Editing a minibinder against ribosomal protein uL22

The binder covers a stretch of bacterial large ribosomal subunit protein uL22 where strands expose hydrophobic side chains among many arginines and lysines. All structures and binding effects described here come from computation, and none is an experimental observation.

Target sequence: MEARAVKKYIKSSPRKMRLVVDLIRNKRVDEAIAILKFSKRKTSKVIENTLLSAYSNLINKLDTGRIAQNEVLIKEAFVDGGPVLKRLLPAPQGRAFRIRKRTSHLTLVVETLMNEEEQAPTSPATGGEVTADEENETKN

Starting binder, 64 residues: DMIFIILRIILKMIEEMDPDDEEMFMSLYNLNMFLYGLYENDKKVTSIIMKLMPKLVEKYNEDQ

Backbone model:
Amino acid sequence: MEARAVKKYIKSSPRKMRLVVDLIRNKRVDEAIAILKFSKRKTSKVIENTLLSAYSNLINKLDTGRIAQNEVLIKEAFVDGGPVLKRLLPAPQGRAFRIRKRTSHLTLVVETLMNEEEQAPTSPATGGEVTADEENETKN
Amino acid sequence: DMIFIILRIILKMIEEMDPDDEEMFMSLYNLNMFLYGLYENDKKVTSIIMKLMPKLVEKYNEDQ
């Protein structure tokens, strides 16, 4: 059983994202969260939130309702380039410079470490709920 | 003169900068802005800074 989460339009370059994403690929979720919390990078928080979303999506697919984070493996983790954002920076002598900031799209796929009984899916894995990944925090 | 040595180091850092390193880009940008303010009455220094800043921006933009 697997689930995924996608975070689009992250205001960090793919290279910076990949530095951290490569550390968590093929890790268990609990290990990955520890790695992400130890890192001081802003990108680590975005990756952690996306990972927790993928984990929550997996729980929602399981009839058992619960699986420990150490029983979930990060199967795929990759970063694509997103659109380029244009910004202005102030400069001396009444000037300004236009800069182009890169954005990223992050995809995380998590799977259960084999449950002893191959659980029959209660429904086909046809839901695409992972595509709604804007800040979905509904509270303040 | 120490400032001209610093400006040559900044140029080398710009030329060797990884375009994806946004922290280095902003650090070099802010350093140039700081030095401009510190040396605003020195036309030789500010002229060099005004040449460095477009080079820094060009480096950052070219690899995107």

At the start, the binder's second and third helices cover target L89, P90, A91, P92, F97 and I99, while its loop residues D18 and D20 form salt bridges with target R15 and R102. Each round edits the incumbent, the best design so far, and edited residues always belong to the binder.

Round 1 tries F25I+M50Y, where F25 rests on target L89 and I99, and M50 on target P92, Q93 and R95. The variant is predicted to bind worse. Y50 keeps those neighbours and adds a hydrogen bond to the P92 backbone, but I25 has no steady contact and binder D18 loses target R15. These losses may together outweigh the gain.

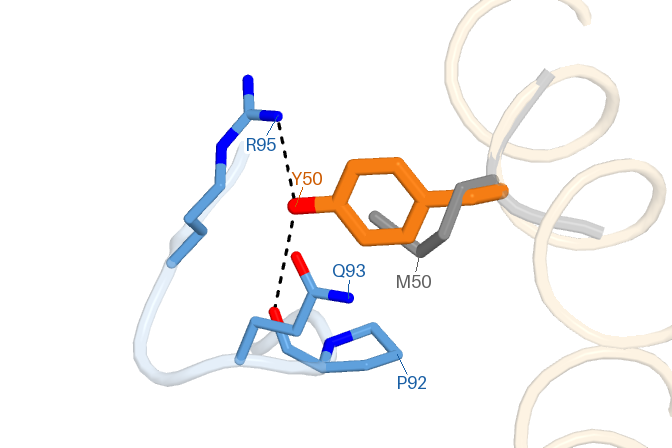
M50Y beside target P92, Q93 and R95, with the old side chain gray, the new one orange and target residues blue. Throughout, dashed lines are the polar contacts of just the one model drawn; the description keeps to bonds found in a majority of the models.

In round 2, E23D+F25A changes the same phenylalanine and a glutamate with no lasting target contact. Predicted binding is about unchanged, so the incumbent stays. A25 leaves the target, while D23 forms a salt bridge with target K42 that possibly offsets the missing ring.

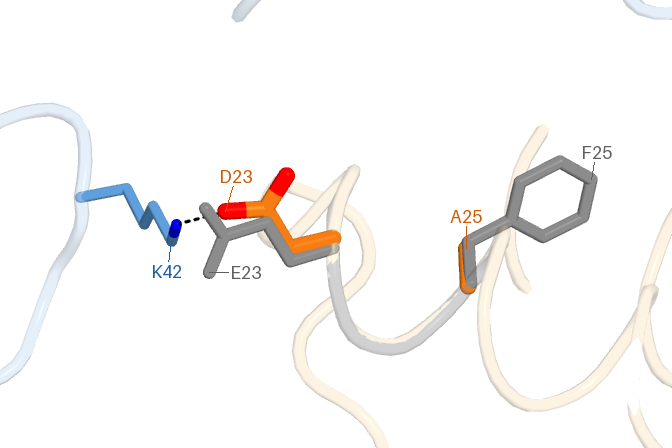
E23D+F25A, shown with target K42.

Round 3, F25R+V57A, alters both F25 and a valine that sits against target F97 and I99. The modelled interaction gets much weaker, and no reliable pose emerges. Adding charge beside a basic target while trimming a hydrophobic contact is a plausible cause.

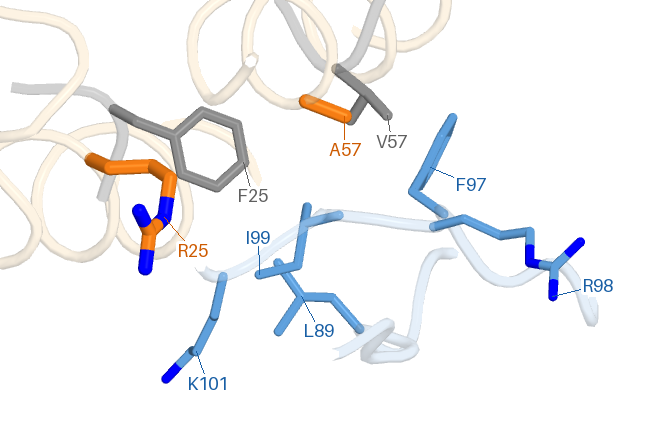
F25R+V57A near target L89, F97 and I99.

M53V+N61W follows in round 4. M53 touches target P92 and F97, and N61 hydrogen-bonds to the backbone of target R98 and R100. The pair is expected to reduce affinity. Its placement is uncertain, but valine has less reach than methionine, and tryptophan probably cannot reproduce the amide's hydrogen bonds.

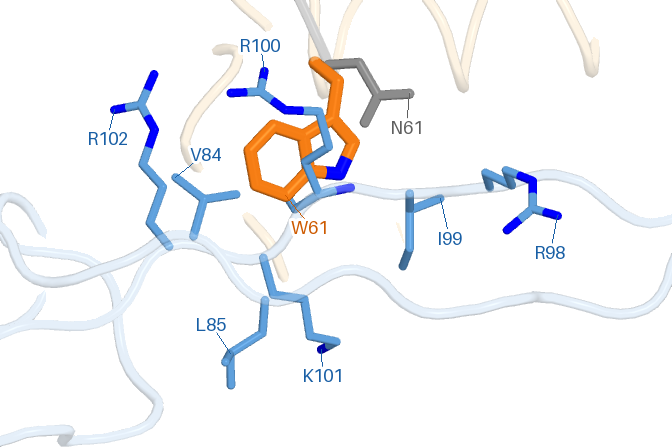
N61W overlaid on the incumbent's pose, near target R98, I99 and R100.

Round 5 makes K12E+P54K. K12, in the first helix, has no steady target contact, and P54, in the third, lies against target F97. This design outperforms the start in silico and becomes the incumbent. K54 only grazes F97, but the binder's loop finds new partners: D18 trades target R15 for K16, and P19 and D20 hydrogen-bond to target K101 and S12, respectively. Removing proline may steady the helix, and E12 may suit the target's positive charge, though the effects cannot be separated.

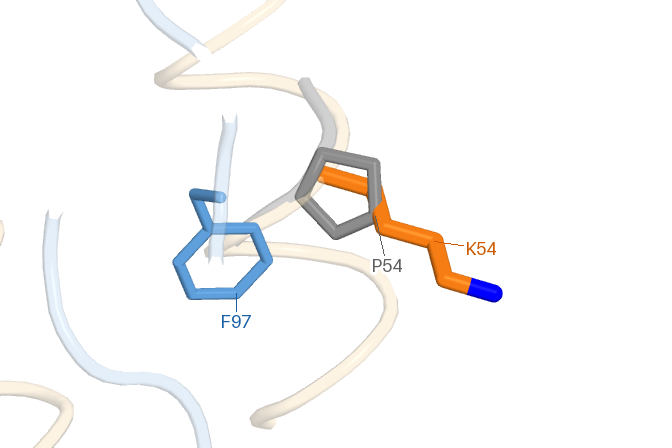
P54K beside target F97.

In round 6, D18V+Q64F replaces the aspartate paired with target K16 and a glutamine now hydrogen-bonded to target S13 and R102. The variant is predicted to bind far worse. F64 lies against target R15, V18 finds no partner, and binder P19 and D20 lose their new hydrogen bonds. Hydrophobic side chains seem ill suited to this polar region.

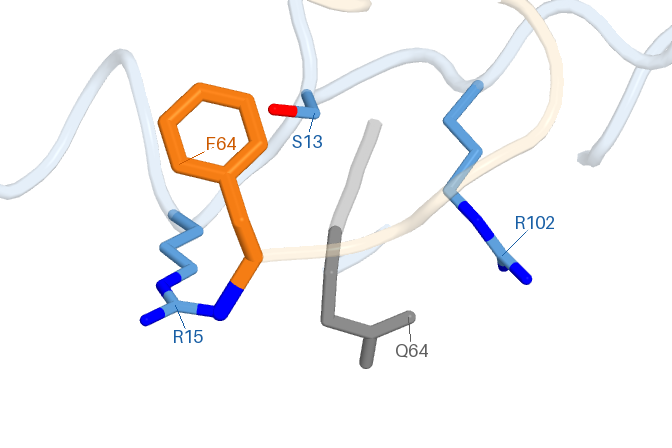
Q64F with target S13, R15 and R102.

Round 7 tests M33I+Y60W, where M33 contacts target P92 and Y60 contacts target I99 and K101. The modelled interaction gets weaker. I33 retains P92, and W60 retains I99 and hydrogen-bonds to the target R100 backbone. However, binder P19 and D20 again release target K101 and S12, perhaps because the larger ring disturbs the loop's seating.

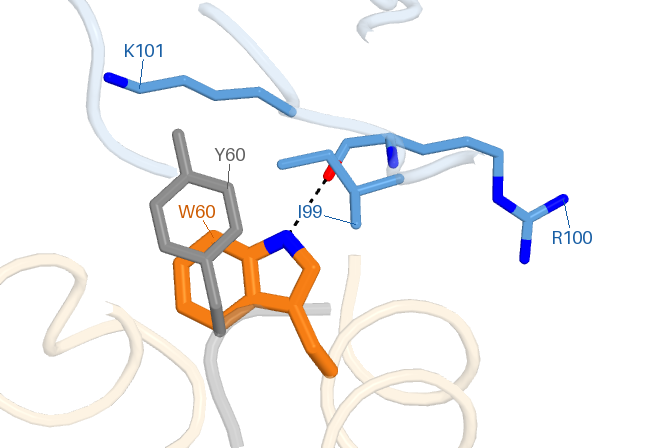
Y60W beside target I99, R100 and K101.

Round 8 introduces N41D+V45A, in a loop and the third helix, where neither old residue holds a steady target contact. The pair is expected to enhance affinity and is carried forward. The new residues also stay off the target, while binder Q64 gains a backbone hydrogen bond to target R15 and binder D18 loses its salt bridge. The contacts do not clearly explain the gain, though extra negative charge may help.

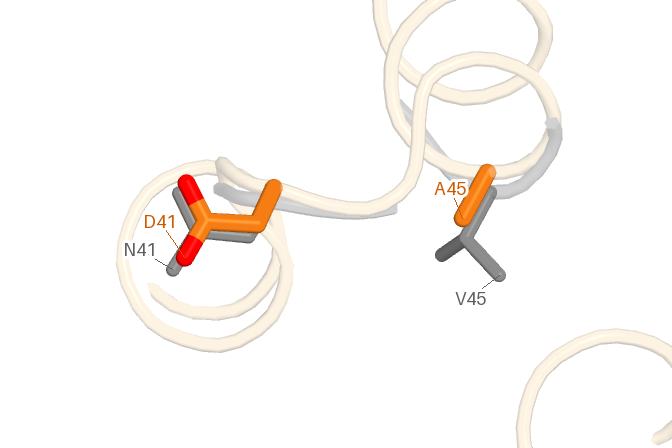
N41D+V45A, with no target residue close enough to draw.

In round 9, E12K+K54P restores two starting residues, with E12 off the interface and K54 now resting on target F97. The variant underperforms in silico by a wide margin. P54 still meets F97, but binder E22, M26 and D63 lose contacts with target K11, L89 and K16, respectively. This supports the value of the round 5 pair, without distinguishing charge from helix shape.

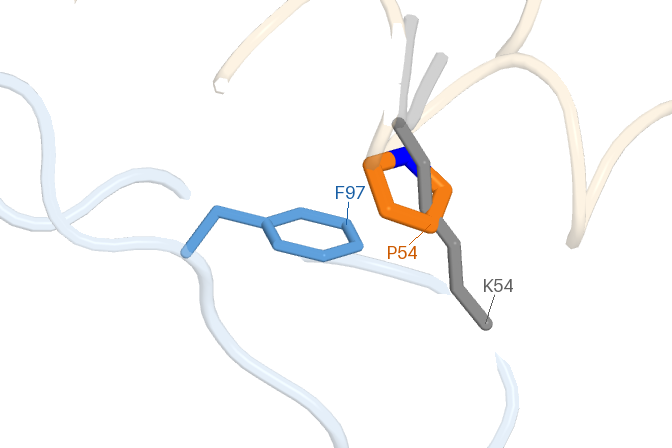
K54P beside target F97.

Round 10 applies M26F+Y60I to a methionine on target L89 and the tyrosine spanning target I99 and K101. The design is predicted to bind worse. F26 keeps L89, but I60 merely brushes target I99 and R100, suggesting that isoleucine lacks the reach for this position.

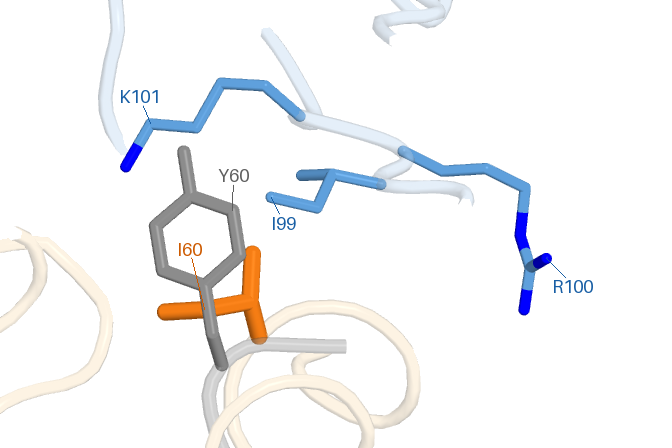
Y60I with target I99, R100 and K101.

Round 11 combines D20Q+M53V. D20 now hydrogen-bonds to target S12 and forms salt bridges with target K16 and K101, while M53 still touches target P92 and F97. The modelled interaction gets far weaker, and the binder cannot be placed with confidence. Losing the charge between the lysines probably contributes, although M53V also accompanies the uncertain pose of round 4.

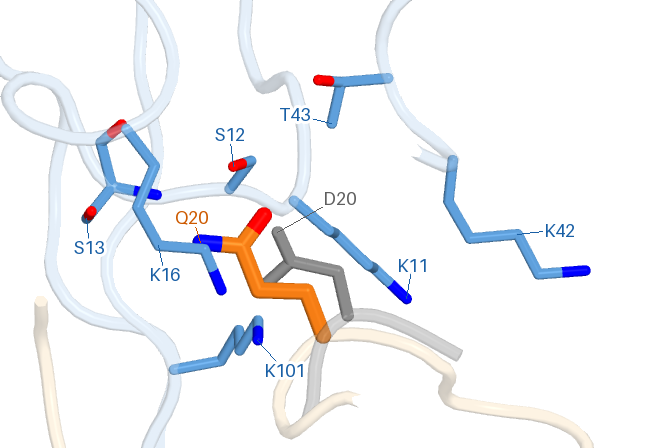
D20Q overlaid on the incumbent's pose, near target S12, K16 and K101.

In round 12, D20L+F25V changes that aspartate together with the ring on target L89 and I99. These edits are expected to reduce affinity sharply. L20 touches target K16 but cannot pair with its charge, V25 makes no lasting contact, and binder D21 loses a salt bridge to target K42. Both the polar and hydrophobic parts of the interface appear to suffer.

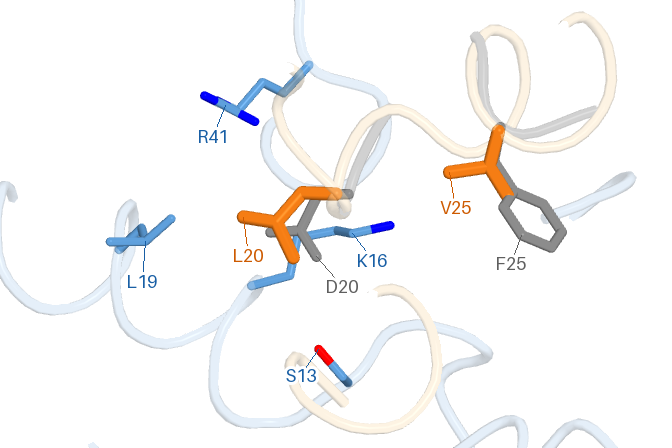
D20L+F25V, shown with target S13, K16, L19 and R41.

Round 13 tries M33Y+V57I, with M33 lying on target A91 and P92, and V57 on target F97 and I99. The variant roughly ties in silico and is not adopted. Both new residues keep these contacts, and Y33 also reaches target P90. The positions seem to tolerate larger side chains that preserve hydrophobic packing.

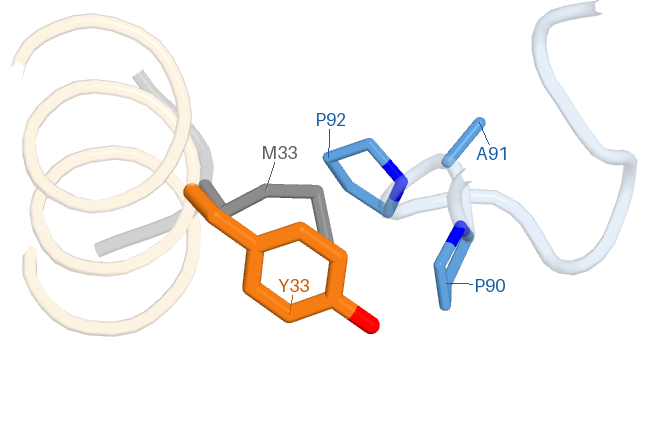
M33Y beside target P90, A91 and P92.

E22V+M26F, in round 14, replaces residues that touch target K11 and L89, respectively. The design is predicted to bind much worse. F26 stays on L89, V22 scarcely reaches K11, and binder Q64 loses its hydrogen bond to target R15. Removing an acid near basic residues may be costly, but the added ring could share the blame.

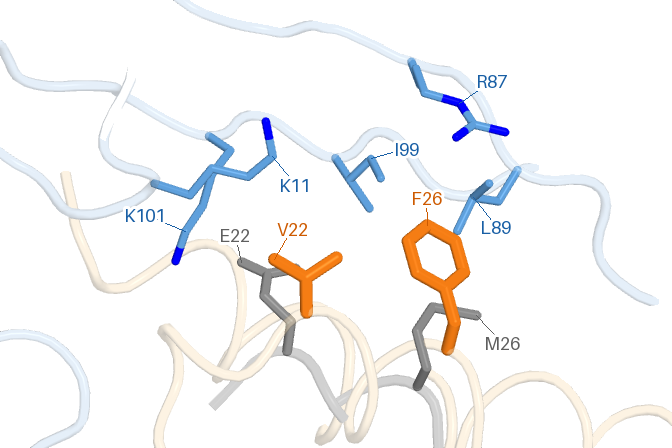
E22V+M26F with target K11, R87 and L89.

Round 15 makes D18E+M26F, where D18 only skims target K16 and K42, and M26 contacts target L89. Here the modelled interaction is much weaker. F26 retains L89 and E18 pairs with target R15, while binder D20 moves from target S12 to S13 and binder P19 releases target K101. The longer acid or the rigid ring may displace the loop.

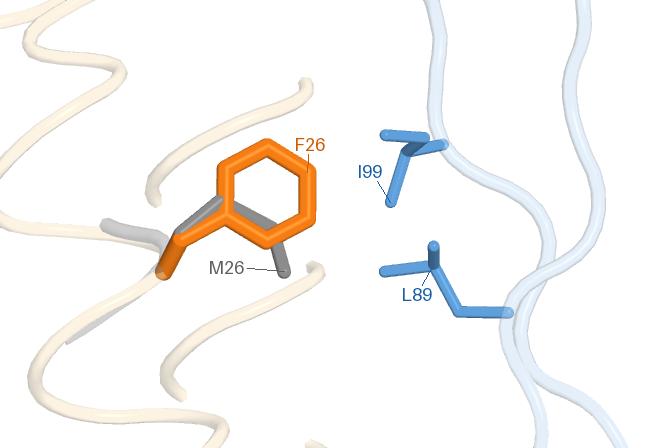
M26F beside target L89 and I99.

In round 16, D20A+V57R replaces the aspartate held by target S12, K16 and K101, and the valine on target F97 and I99. The variant greatly underperforms in silico. With no dependable pose, the explanation rests on chemistry: alanine cannot form salt bridges, and arginine probably fits poorly on a hydrophobic patch surrounded by positive charge.

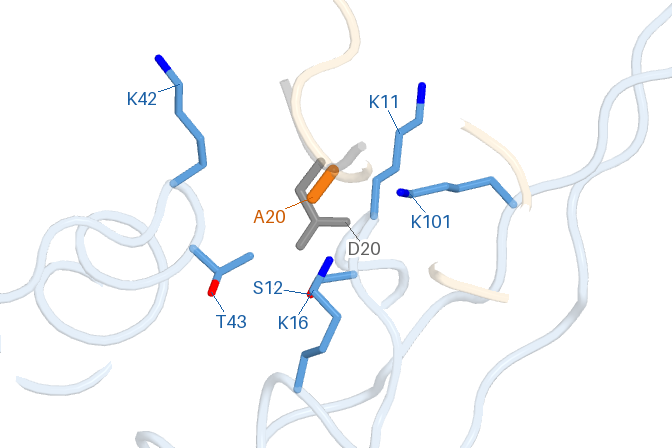
D20A overlaid on the incumbent's pose, near target S12, K16 and K101.

The best design overall is the round 8 incumbent, carrying K12E+N41D+V45A+P54K. It is predicted to bind far better than the start, with a confidently modelled interface.

Final sequence: DMIFIILRIILEMIEEMDPDDEEMFMSLYNLNMFLYGLYEDDKKATSIIMKLMKKLVEKYNEDQ

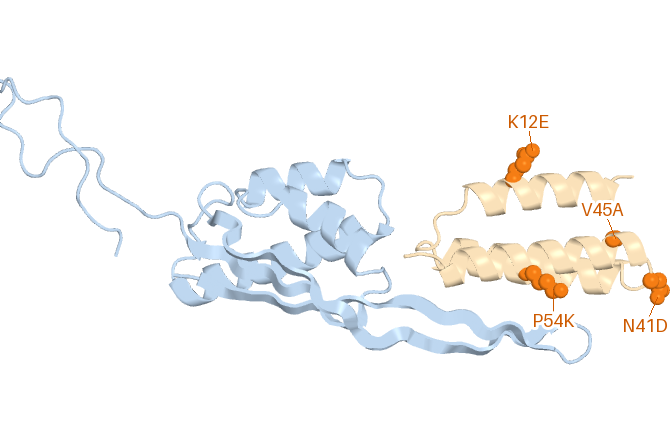
The final complex, with the target pale blue, the binder pale orange and the side chains of K12E+N41D+V45A+P54K as orange spheres.

The predictions favor a hydrophobic helical face over target L89, A91, P92, F97 and I99, supplied by binder F25, M26, Y29, M33, Y36, M50, M53, V57 and Y60. Beside it, the binder's N61 amide bonds to the target backbone, and its acids D20, D21 and D63 meet target lysines. Glutamate at 12 together with lysine in place of proline at 54 is preferred, as is D41 with A45, although only K54 among these steadily touches the target.

Because the edits come in pairs, preferences at single binder positions remain inferences. The models favor keeping aspartate at 18 and 20, glutamate at 22, flexible methionine at 26 and 53, valine or isoleucine at 57, and tyrosine at 60. They argue against removing F25 without a compensating contact, placing arginine on the hydrophobic face, or exchanging the polar residues at 61 and 64 for bulky rings.